The surface in question belonged to a histidine triad (HIT) family protein from Bacillaceae. It was formed by the C-terminal helix, the end of a second helix and the neighbouring loops, and it mixed hydrophobic side chains with charged ones, mostly glutamates. The binder was a 121-residue nanobody (VHH).

Target sequence: MNNSCIFCSVTKGDIPSNTIMENDWTKSFLDIRPINPGHTLVIPKMHVNSIHDLNEENYLRLMESVRQISSILHEKFTPRKVGIAIAGFDIEHLHIHVVPMYRYHDITSEKYLTGTILEADPNSLKEIEEFIKSE

Starting nanobody: EVQLVESGGGLVQAGGFLRLSCELRGSTSSVPAMAWFRQAPGKEREFVAGMFLGTTYAEFVKGRFTISRDNAKSTVYLQMSSLKPEDTAIYFCARARRLGGLTSANGDHYWGRGTQVTVSS

Co-folded model of the target and the binder:
């Protein structure tokens, strides 16, 4: 149904992504406009706009993927905390931000307010992906 | 398994140049999160230079060394110039398994066996 949705296209493989983890129900991949290295989006493969649109089973599947990504980012990036947020309005496909944090306001808009979030270089994203996947 | 093989060490006069190489073997990817450390006789291993999304150098380097890489060869380099007798040490290549330890000798690293650099006065 949602052939025009960019994130639906990502889940189908029609748009390339720096995928960190994927199962039958969810896909986790690096944000191209990261707050910090390792900033990951976790999305359901089904197209829904809001977390409350998921039934219980799909909610639990999504949140388990979030937990696993949080653990991976904690291990690889040793942040002070892994931040989790749902806040984006620009794409109407539910996506959960999972972000390594080193400053209290990393996820609460400080970098957005200062305009310091830039589109990542694709080679940097590939380097981060390989680092996360390495033993 | 990941193996790190250093080369390029040797004896050099003060003011001289060396290029150390570190080849990653057993890896199918580029060389992310790499660092060089050194250990002089009787001293603890200390950070020299690191590379992940950019470069970081220990203060004692003061622009004399440059870390670089060639992903096609799975190789990381340390170009050393203006060498001093106090640079004499075994130089170790390291791959950080976790970013938080990239610049720490106590970080969770895969280590090479080291290559000796000796700078005569």
């Amino acid at each position: 149904m949602n052939n025009s949705c960019i994130f639906c296209s990502v889940t189908k493989g029609d748009i390339p992504s720096n995928t960190i983890m994927e199962n039958d129900w969810t896909k986790s991949f690096l944000d191209i406009r990261p707050i910090n290295p390792g900033h990951t989006l976790v999305i359901p493969k089904m197209h829904v706009n809001s977390i409350h649109d998921l039934n219980e089973e799909n909610y639990l599947r999504l949140m388990e993927s979030v937990r696993q990504i949080s653990s991976i980012l904690h291990e690889k990036f040793t942040p002070r905390k892994v931040g989790i947020a749902i806040a984006g309005f620009d794409i109407e496909h539910l996506h959960i931000h999972v972000v390594p944090m080193y400053r209290y306001h990393d996820i609460t808009s400080e970098k957005y307010l200062t305009g310091t979030i830039l589109e990542a270089d694709p080679n940097s994203l590939k380097e981060i992906e390989e680092f996360i996947k390495s033993e | 398994e990941v193996q790190l093989v250093e080369s390029g060490g040797g004896l050099v006069q003060a003011g001289g140049f060396l290029r150390l190489s570190c080849e990653l073997r057993g890896s199918t990817s580029s060389v992310p999160a790499m660092a060089w450390f050194r250990q002089a006789p009787g001293k603890e291993r200390e950070f020299v230079a690191g590379m992940f999304l950019g470069t970081t150098y220990a203060e004692f380097v003061k622009g004399r060394f440059t870390i670089s890489r060639d992903n096609a060869k799975s190789t990381v380099y340390l170009q050393m110039s203006s060498l001093k007798p106090e640079d004499t040490a075994i130089y170790f290549c390291a791959r950080a398994r976790r970013l938080g330890g990239l610049t720490s000798a106590n970080g969770d690293h895969y280590w090479g066996r080291g290559t000796q650099v000796t700078v005569s006065s």

Every structure described here, and every rise or fall in binding, was estimated by computation rather than measured. A script chose the substitutions and applied them to the baseline, meaning the best design up to that point. Residues are numbered sequentially along each chain, not by an antibody scheme.

## Variant 1: all three CDRs

With P32Y+F52N+L99M+Y110N, the starting baseline remained the better predicted binder. Neither design settled into a reliable position on the target, so there were no trustworthy contacts to explain the difference.

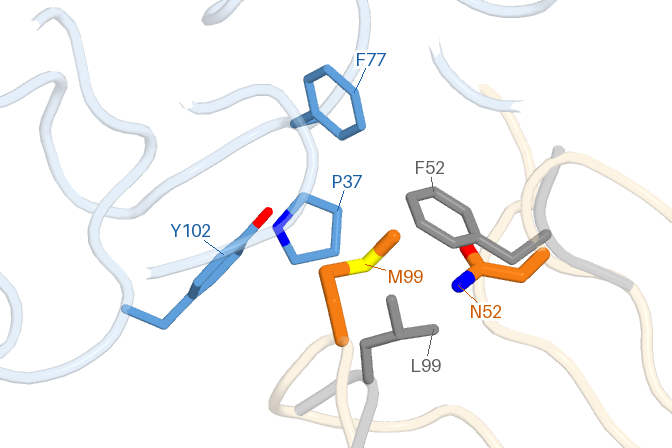
L99M and F52N near target Pro37, Phe77 and Tyr102, with the old binder laid onto the new pose, old side chains in gray, new ones in orange and target residues in blue. Each close-up shows one of several predicted models, with close polar atoms joined by dashes; only those that persist from model to model count as bonds in the text.

## Variant 2: CDR1 and CDR3

As for V31I+A33N+R97K+H109N, the nanobody ended up binding worse in the prediction. Two substitutions were conservative, while the others put asparagine in place of alanine and histidine. The binding mode stayed uncertain, and no single substitution could be blamed.

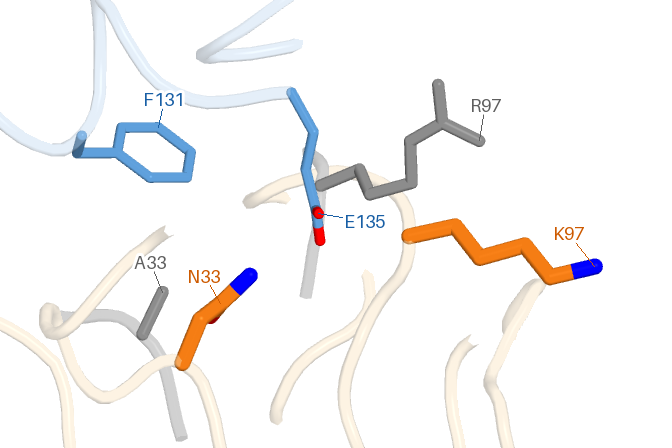
R97K and A33N beside target Phe131 and Glu135.

## Variant 3: aliphatic swaps and an aspartate

V31I+A33V+L53V+S104D produced looser predicted binding than the baseline. It enlarged two CDR1 side chains, shortened one in CDR2 and added a negative charge to CDR3. Again there was no dependable complex from which to read a cause.

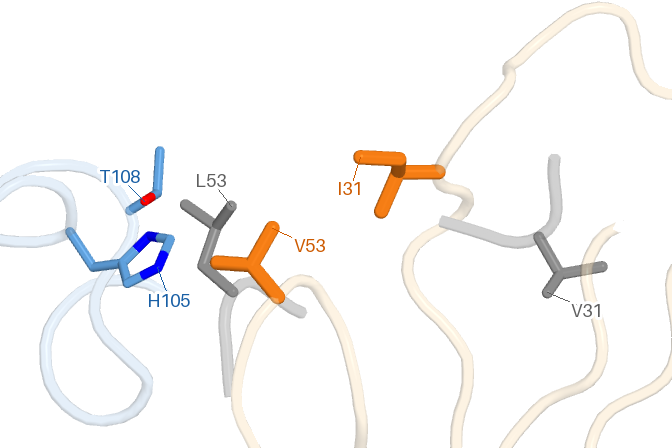
L53V and V31I near target His105 and Thr108, with the old binder laid onto the new pose.

## Variant 4: CDR1 and the arginine pair

Compared with the baseline, the binder carrying S30L+P32G+R97Y+R98E showed a loss of predicted affinity. CDR3 gave up two positive charges and gained a negative one, while glycine presumably loosened CDR1. The model could not place this variant with confidence either, and the starting design stayed as the baseline.

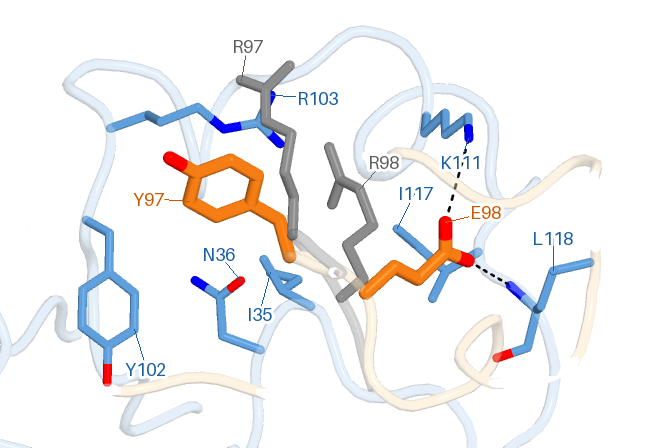
R98E and R97Y near target residues including Asn36, Tyr102, Arg103 and Lys111, with the old binder laid onto the new pose.

## Variant 5: isoleucine at 32

Next came P32I, which far outperformed the baseline in predicted binding and was carried forward. The nanobody now took up a defined position, with Ile32 in CDR1 resting against Glu127 on the target's C-terminal helix.

A glutamate has a short hydrocarbon stem that an aliphatic side chain can lie along. Replacing proline also restores a backbone NH and allows different backbone angles. The gain plausibly came from packing, a better loop shape or both.

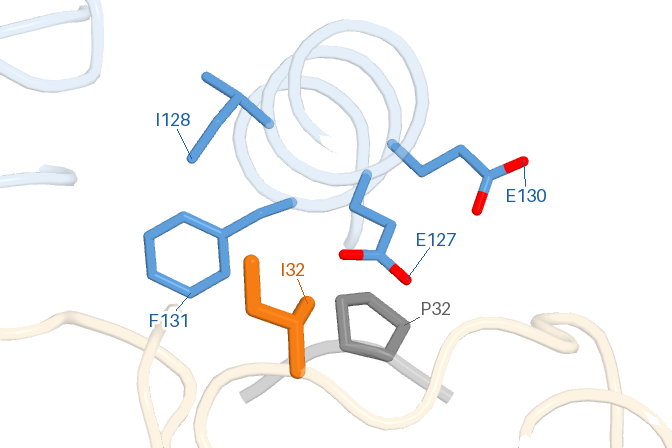
P32I beside target Glu127, Ile128, Glu130 and Phe131.

## Variant 6: positions 30, 53, 95 and 100

Binding after S30R+L53A+R95L+G100V was predicted to be sharply reduced. In the baseline, Leu53 in CDR2 lay against target Pro37 and Ile128, and the Gly100 backbone in CDR3 hydrogen-bonded to target Thr78. Binder Ser30 only grazed target Glu127 and Glu130, as binder Arg95 did target Ser134.

The variant had no reliable placement. Positions 53 and 100 had more contact to lose, but their effects were not separated from the others.

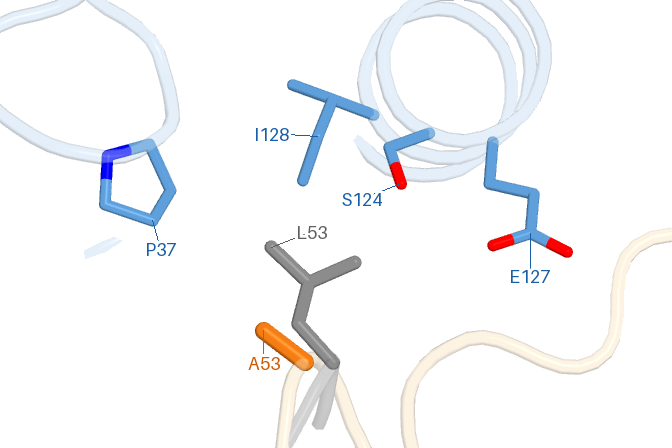
L53A near target Pro37, Ser124, Glu127 and Ile128, with the variant laid onto the earlier pose.

## Variant 7: alanine at 100

G100A left the baseline as the better predicted binder. Where the Gly100 backbone had hydrogen-bonded to target Thr78, Ala100 simply packed against that residue. Glycine can adopt conformations that are costly for other residues, so even one methyl group may have spoiled the geometry of the bond.

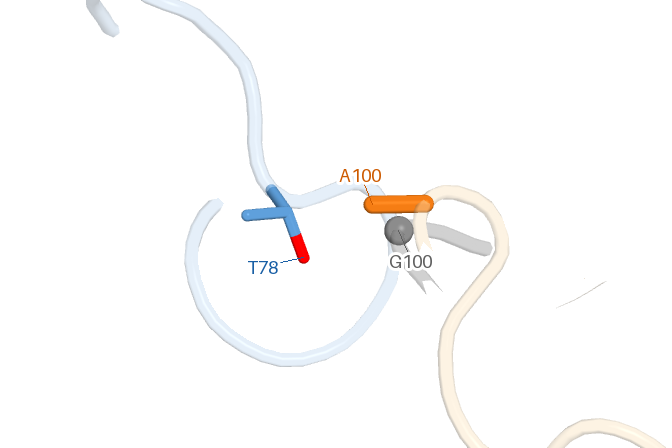
G100A beside target Thr78.

## Variant 8: position 32 and CDR3

With I32T+R97I+L99G+G100F, the nanobody ended up a far worse binder in the model and lost its defined position. Besides Ile32, these substitutions altered a CDR3 stretch that had held the target through its main chain. The backbones of binder Arg97 and Leu99 had hydrogen-bonded to target Lys76, and that of Gly100 to target Thr78. Arg97 had also leaned on target Glu135, and Leu99 on target Phe77.

Backbone bonds depend on loop shape, so moving a glycine and adding bulk could have disrupted several at once.

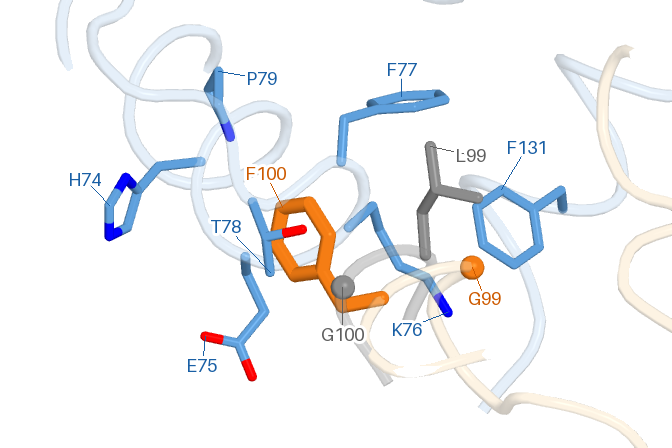
L99G and G100F near target Lys76, Phe77, Thr78 and Phe131, with the variant laid onto the earlier pose.

## Variant 9: asparagine at 32

I32N gave looser computed binding than the baseline. Asn32 replaced the packing against target Glu127 with a hydrogen bond, while binder Arg98 and Leu99 picked up contacts with target Thr78 and Phe131, respectively.

Those additions did not compensate. An exposed hydrogen bond competes with water, and it was probably worth less here than the nonpolar surface of isoleucine.

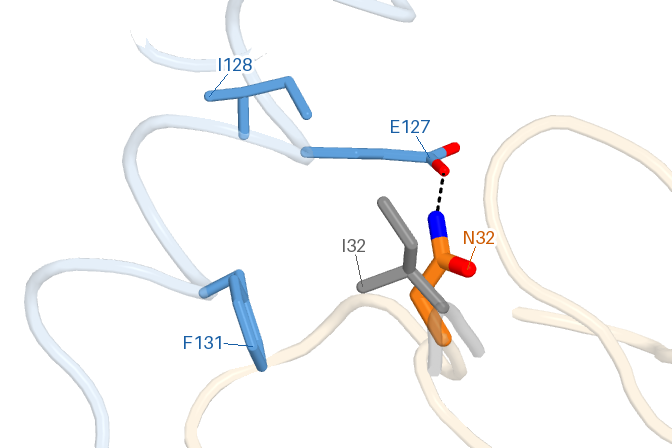
I32N beside target Glu127, Ile128 and Phe131.

## Variant 10: leucine at 52

Relative to the baseline, the F52L binder showed a large loss of predicted affinity. Phe52 in CDR2 had nestled against target Pro37, Ile128 and Phe131, whereas with leucine no convincing complex formed. Leucine is also hydrophobic, which suggested that this patch needed the reach and flat face of the aromatic ring.

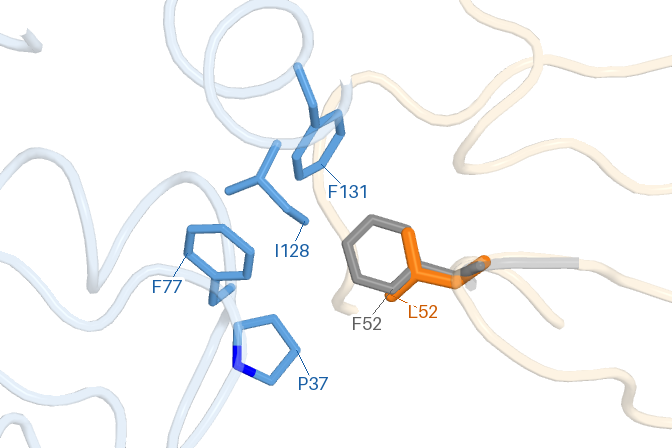
F52L among target Pro37, Phe77, Ile128 and Phe131.

## Variant 11: positions 33, 98, 100 and 110

The binder carrying A33L+R98Q+G100N+Y110F fell far short of the baseline in modelled binding. Previously, binder Ala33 had touched target Phe131, Arg98 had formed a salt bridge with target Glu75, and Tyr110 had hydrogen-bonded to the backbone of target Glu135.

Glutamine lacks the charge for that bridge, and phenylalanine lacks tyrosine's hydroxyl. Two small residues were also enlarged, so the loss of a clear binding mode had several possible causes.

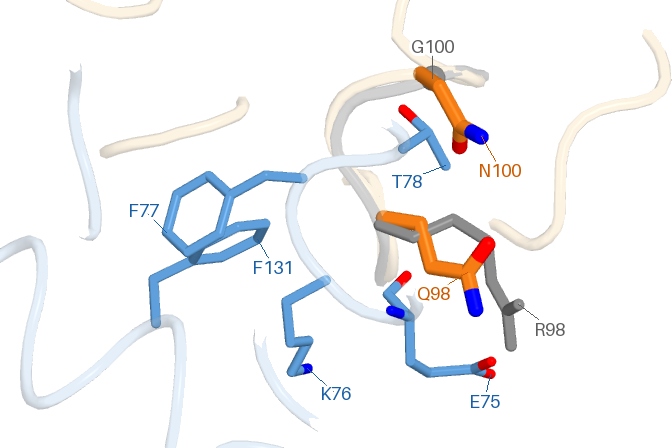
R98Q and G100N near target Glu75, Lys76, Phe77 and Thr78, with the variant laid onto the earlier pose.

## Variant 12: methionine at 98

After R98M alone, predicted binding was greatly reduced. Arg98 in CDR3 had lain along target Glu75 and Lys76 while pairing with the Glu75 carboxylate. Methionine kept a long, flexible side chain, yet the variant could not be placed reliably. That pointed to arginine's charged tip as the important part.

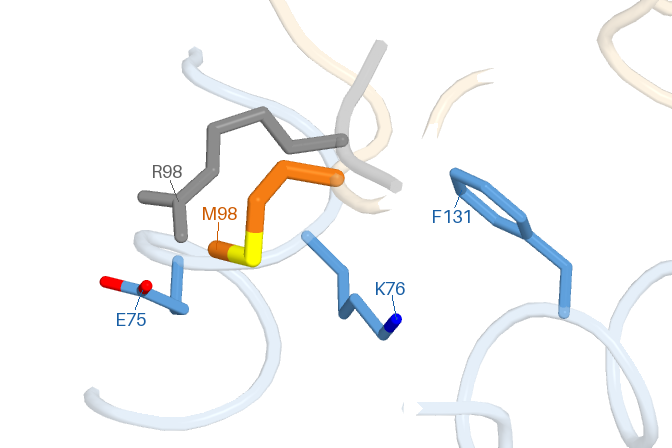
R98M near target Glu75, Lys76 and Phe131, with the variant laid onto the earlier pose.

## Variant 13: isoleucine at 33

Once A33I was made, the baseline was still expected to bind better. Ile33 in CDR1 touched target Phe131 just as alanine had, and binder Ile32 and Arg98 gained contacts with target Ile128 and Thr78, respectively.

However, binder Phe52 lost contact with target Phe131. The hydrogen bonds from binder Arg97 to target Lys76 and from binder Tyr110 to target Glu135 also disappeared. The extra bulk seemed to have nudged the surrounding interface out of place.

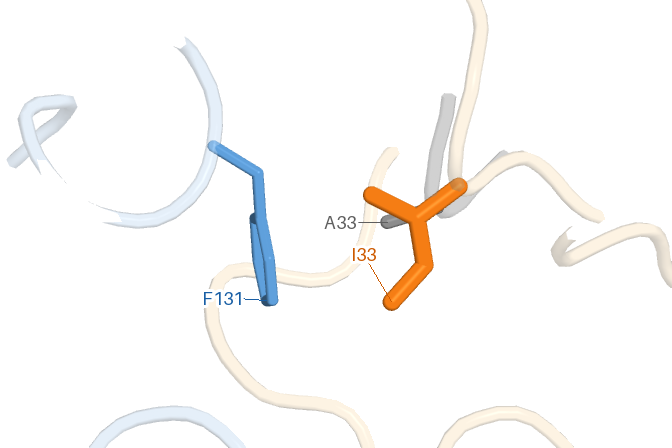
A33I beside target Phe131.

## Variant 14: positions 32, 52, 53 and 98

As for I32L+F52M+L53Y+R98L, predicted binding ended up far worse, with no dependable pose. The substitutions reshaped the side chains facing target Pro37, Glu127, Ile128 and Phe131, and removed the charge that paired with target Glu75. Replacing binder Phe52 or Arg98 alone had already been costly, so this result said little about Leu32 or Tyr53.

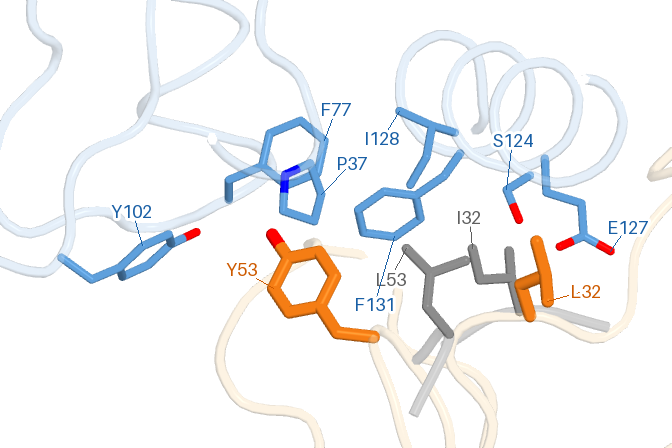
L53Y and I32L near target Pro37, Glu127, Ile128 and Phe131, with the variant laid onto the earlier pose.

## Variant 15: positions 31, 53, 104 and 109

V31L+L53E+S104D+H109N produced much tighter predicted binding than the baseline, and all four substitutions were carried forward alongside P32I. Glu53 kept leucine's contact with target Ile128 but not the one with Pro37. Binder positions 31, 104 and 109 made no consistent contact before or after.

Elsewhere, binder Ile32 extended its packing to target Ile128 and Phe131, while framework Asn71 lost a hydrogen bond to target Glu127. A closer fit of CDR1 against the helix may have helped, but the contacts did not reveal which substitution was responsible.

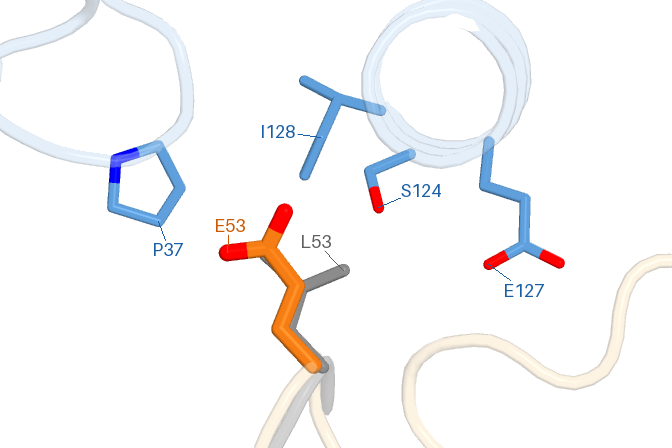
L53E beside target Pro37, Ser124, Glu127 and Ile128.

## Variant 16: CDR1 and position 53

Against the new baseline, the binder carrying S29R+L31I+I32P+E53V showed a steep drop in computed affinity and no longer docked convincingly. Binder Ser29 and Leu31 had made no lasting contact, whereas Ile32 had covered target Glu127, Ile128 and Phe131, and Glu53 had touched target Ile128. Given variant 5, the return of proline was the likeliest cause, although it was not isolated here.

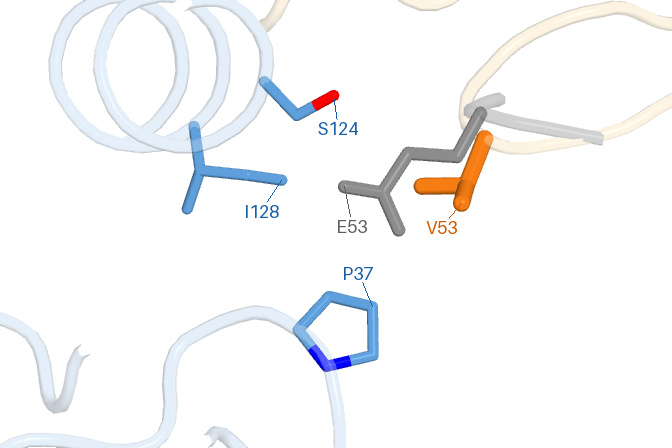
E53V near target Pro37, Ser124 and Ile128, with the variant laid onto the earlier pose.

## Variant 17: isoleucine at 52

The F52I binder underperformed the baseline by a wide margin in predicted binding. In this baseline, Phe52 spanned target Pro37, Phe77, Ile128 and Phe131, and with isoleucine the placement became uncertain. As with leucine, a smaller aliphatic side chain apparently could not stand in for the ring.

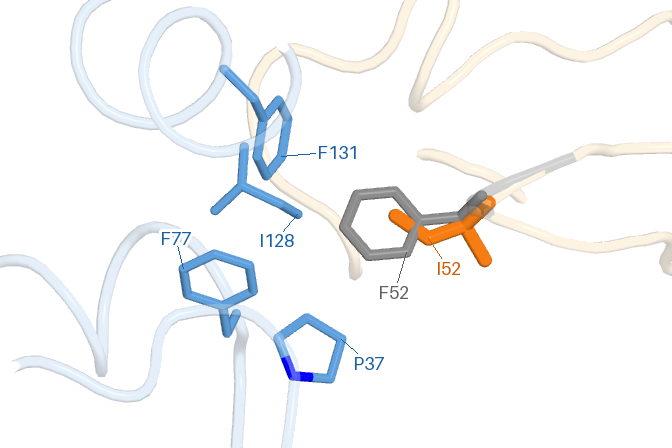
F52I among target Pro37, Phe77, Ile128 and Phe131.

## The final design and what the target favored

The best design overall was variant 15, which differed from the start by V31L+P32I+L53E+S104D+H109N. It was predicted to bind far better than the starting nanobody, although confidence in its interface was only moderate.

Final nanobody: EVQLVESGGGLVQAGGFLRLSCELRGSTSSLIAMAWFRQAPGKEREFVAGMFEGTTYAEFVKGRFTISRDNAKSTVYLQMSSLKPEDTAIYFCARARRLGGLTDANGDNYWGRGTQVTVSS

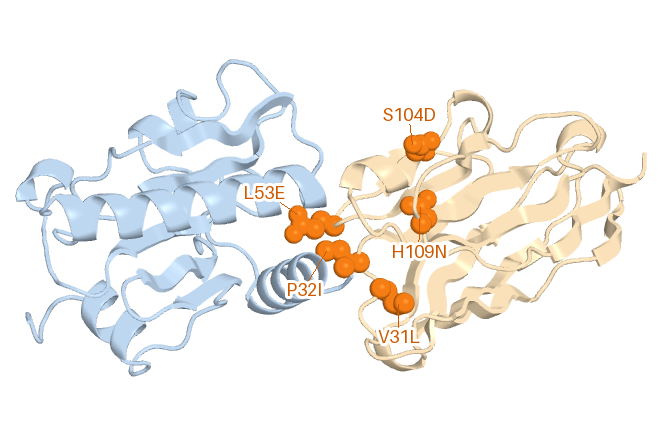
The whole final complex, with the target in pale blue, the binder in pale orange and the side chains that differ from the start as orange spheres.

The predictions favored a hydrophobic centre, with binder Phe52 covering target Pro37, Phe77, Ile128 and Phe131, Ile32 lying along the C-terminal helix, and a small Ala33 beside target Phe131. Glu53 was favored as part of a set with Leu31, Asp104 and Asn109.

Around that centre, they favored a positive Arg98 facing target Glu75, and a CDR3 backbone able to hydrogen-bond to target Lys76 and Thr78 through Arg97, Leu99 and Gly100. Framework Arg69 paired with target Glu127, and binder Tyr110 bonded to the backbone of target Glu135, though neither was tested alone.

The changes the predictions most strongly disfavored were proline at binder position 32, an aliphatic replacement for Phe52 and loss of the charge at 98. Asparagine at 32, extra bulk at 33 and even a methyl group at 100 also lowered predicted binding, despite the new contacts they brought.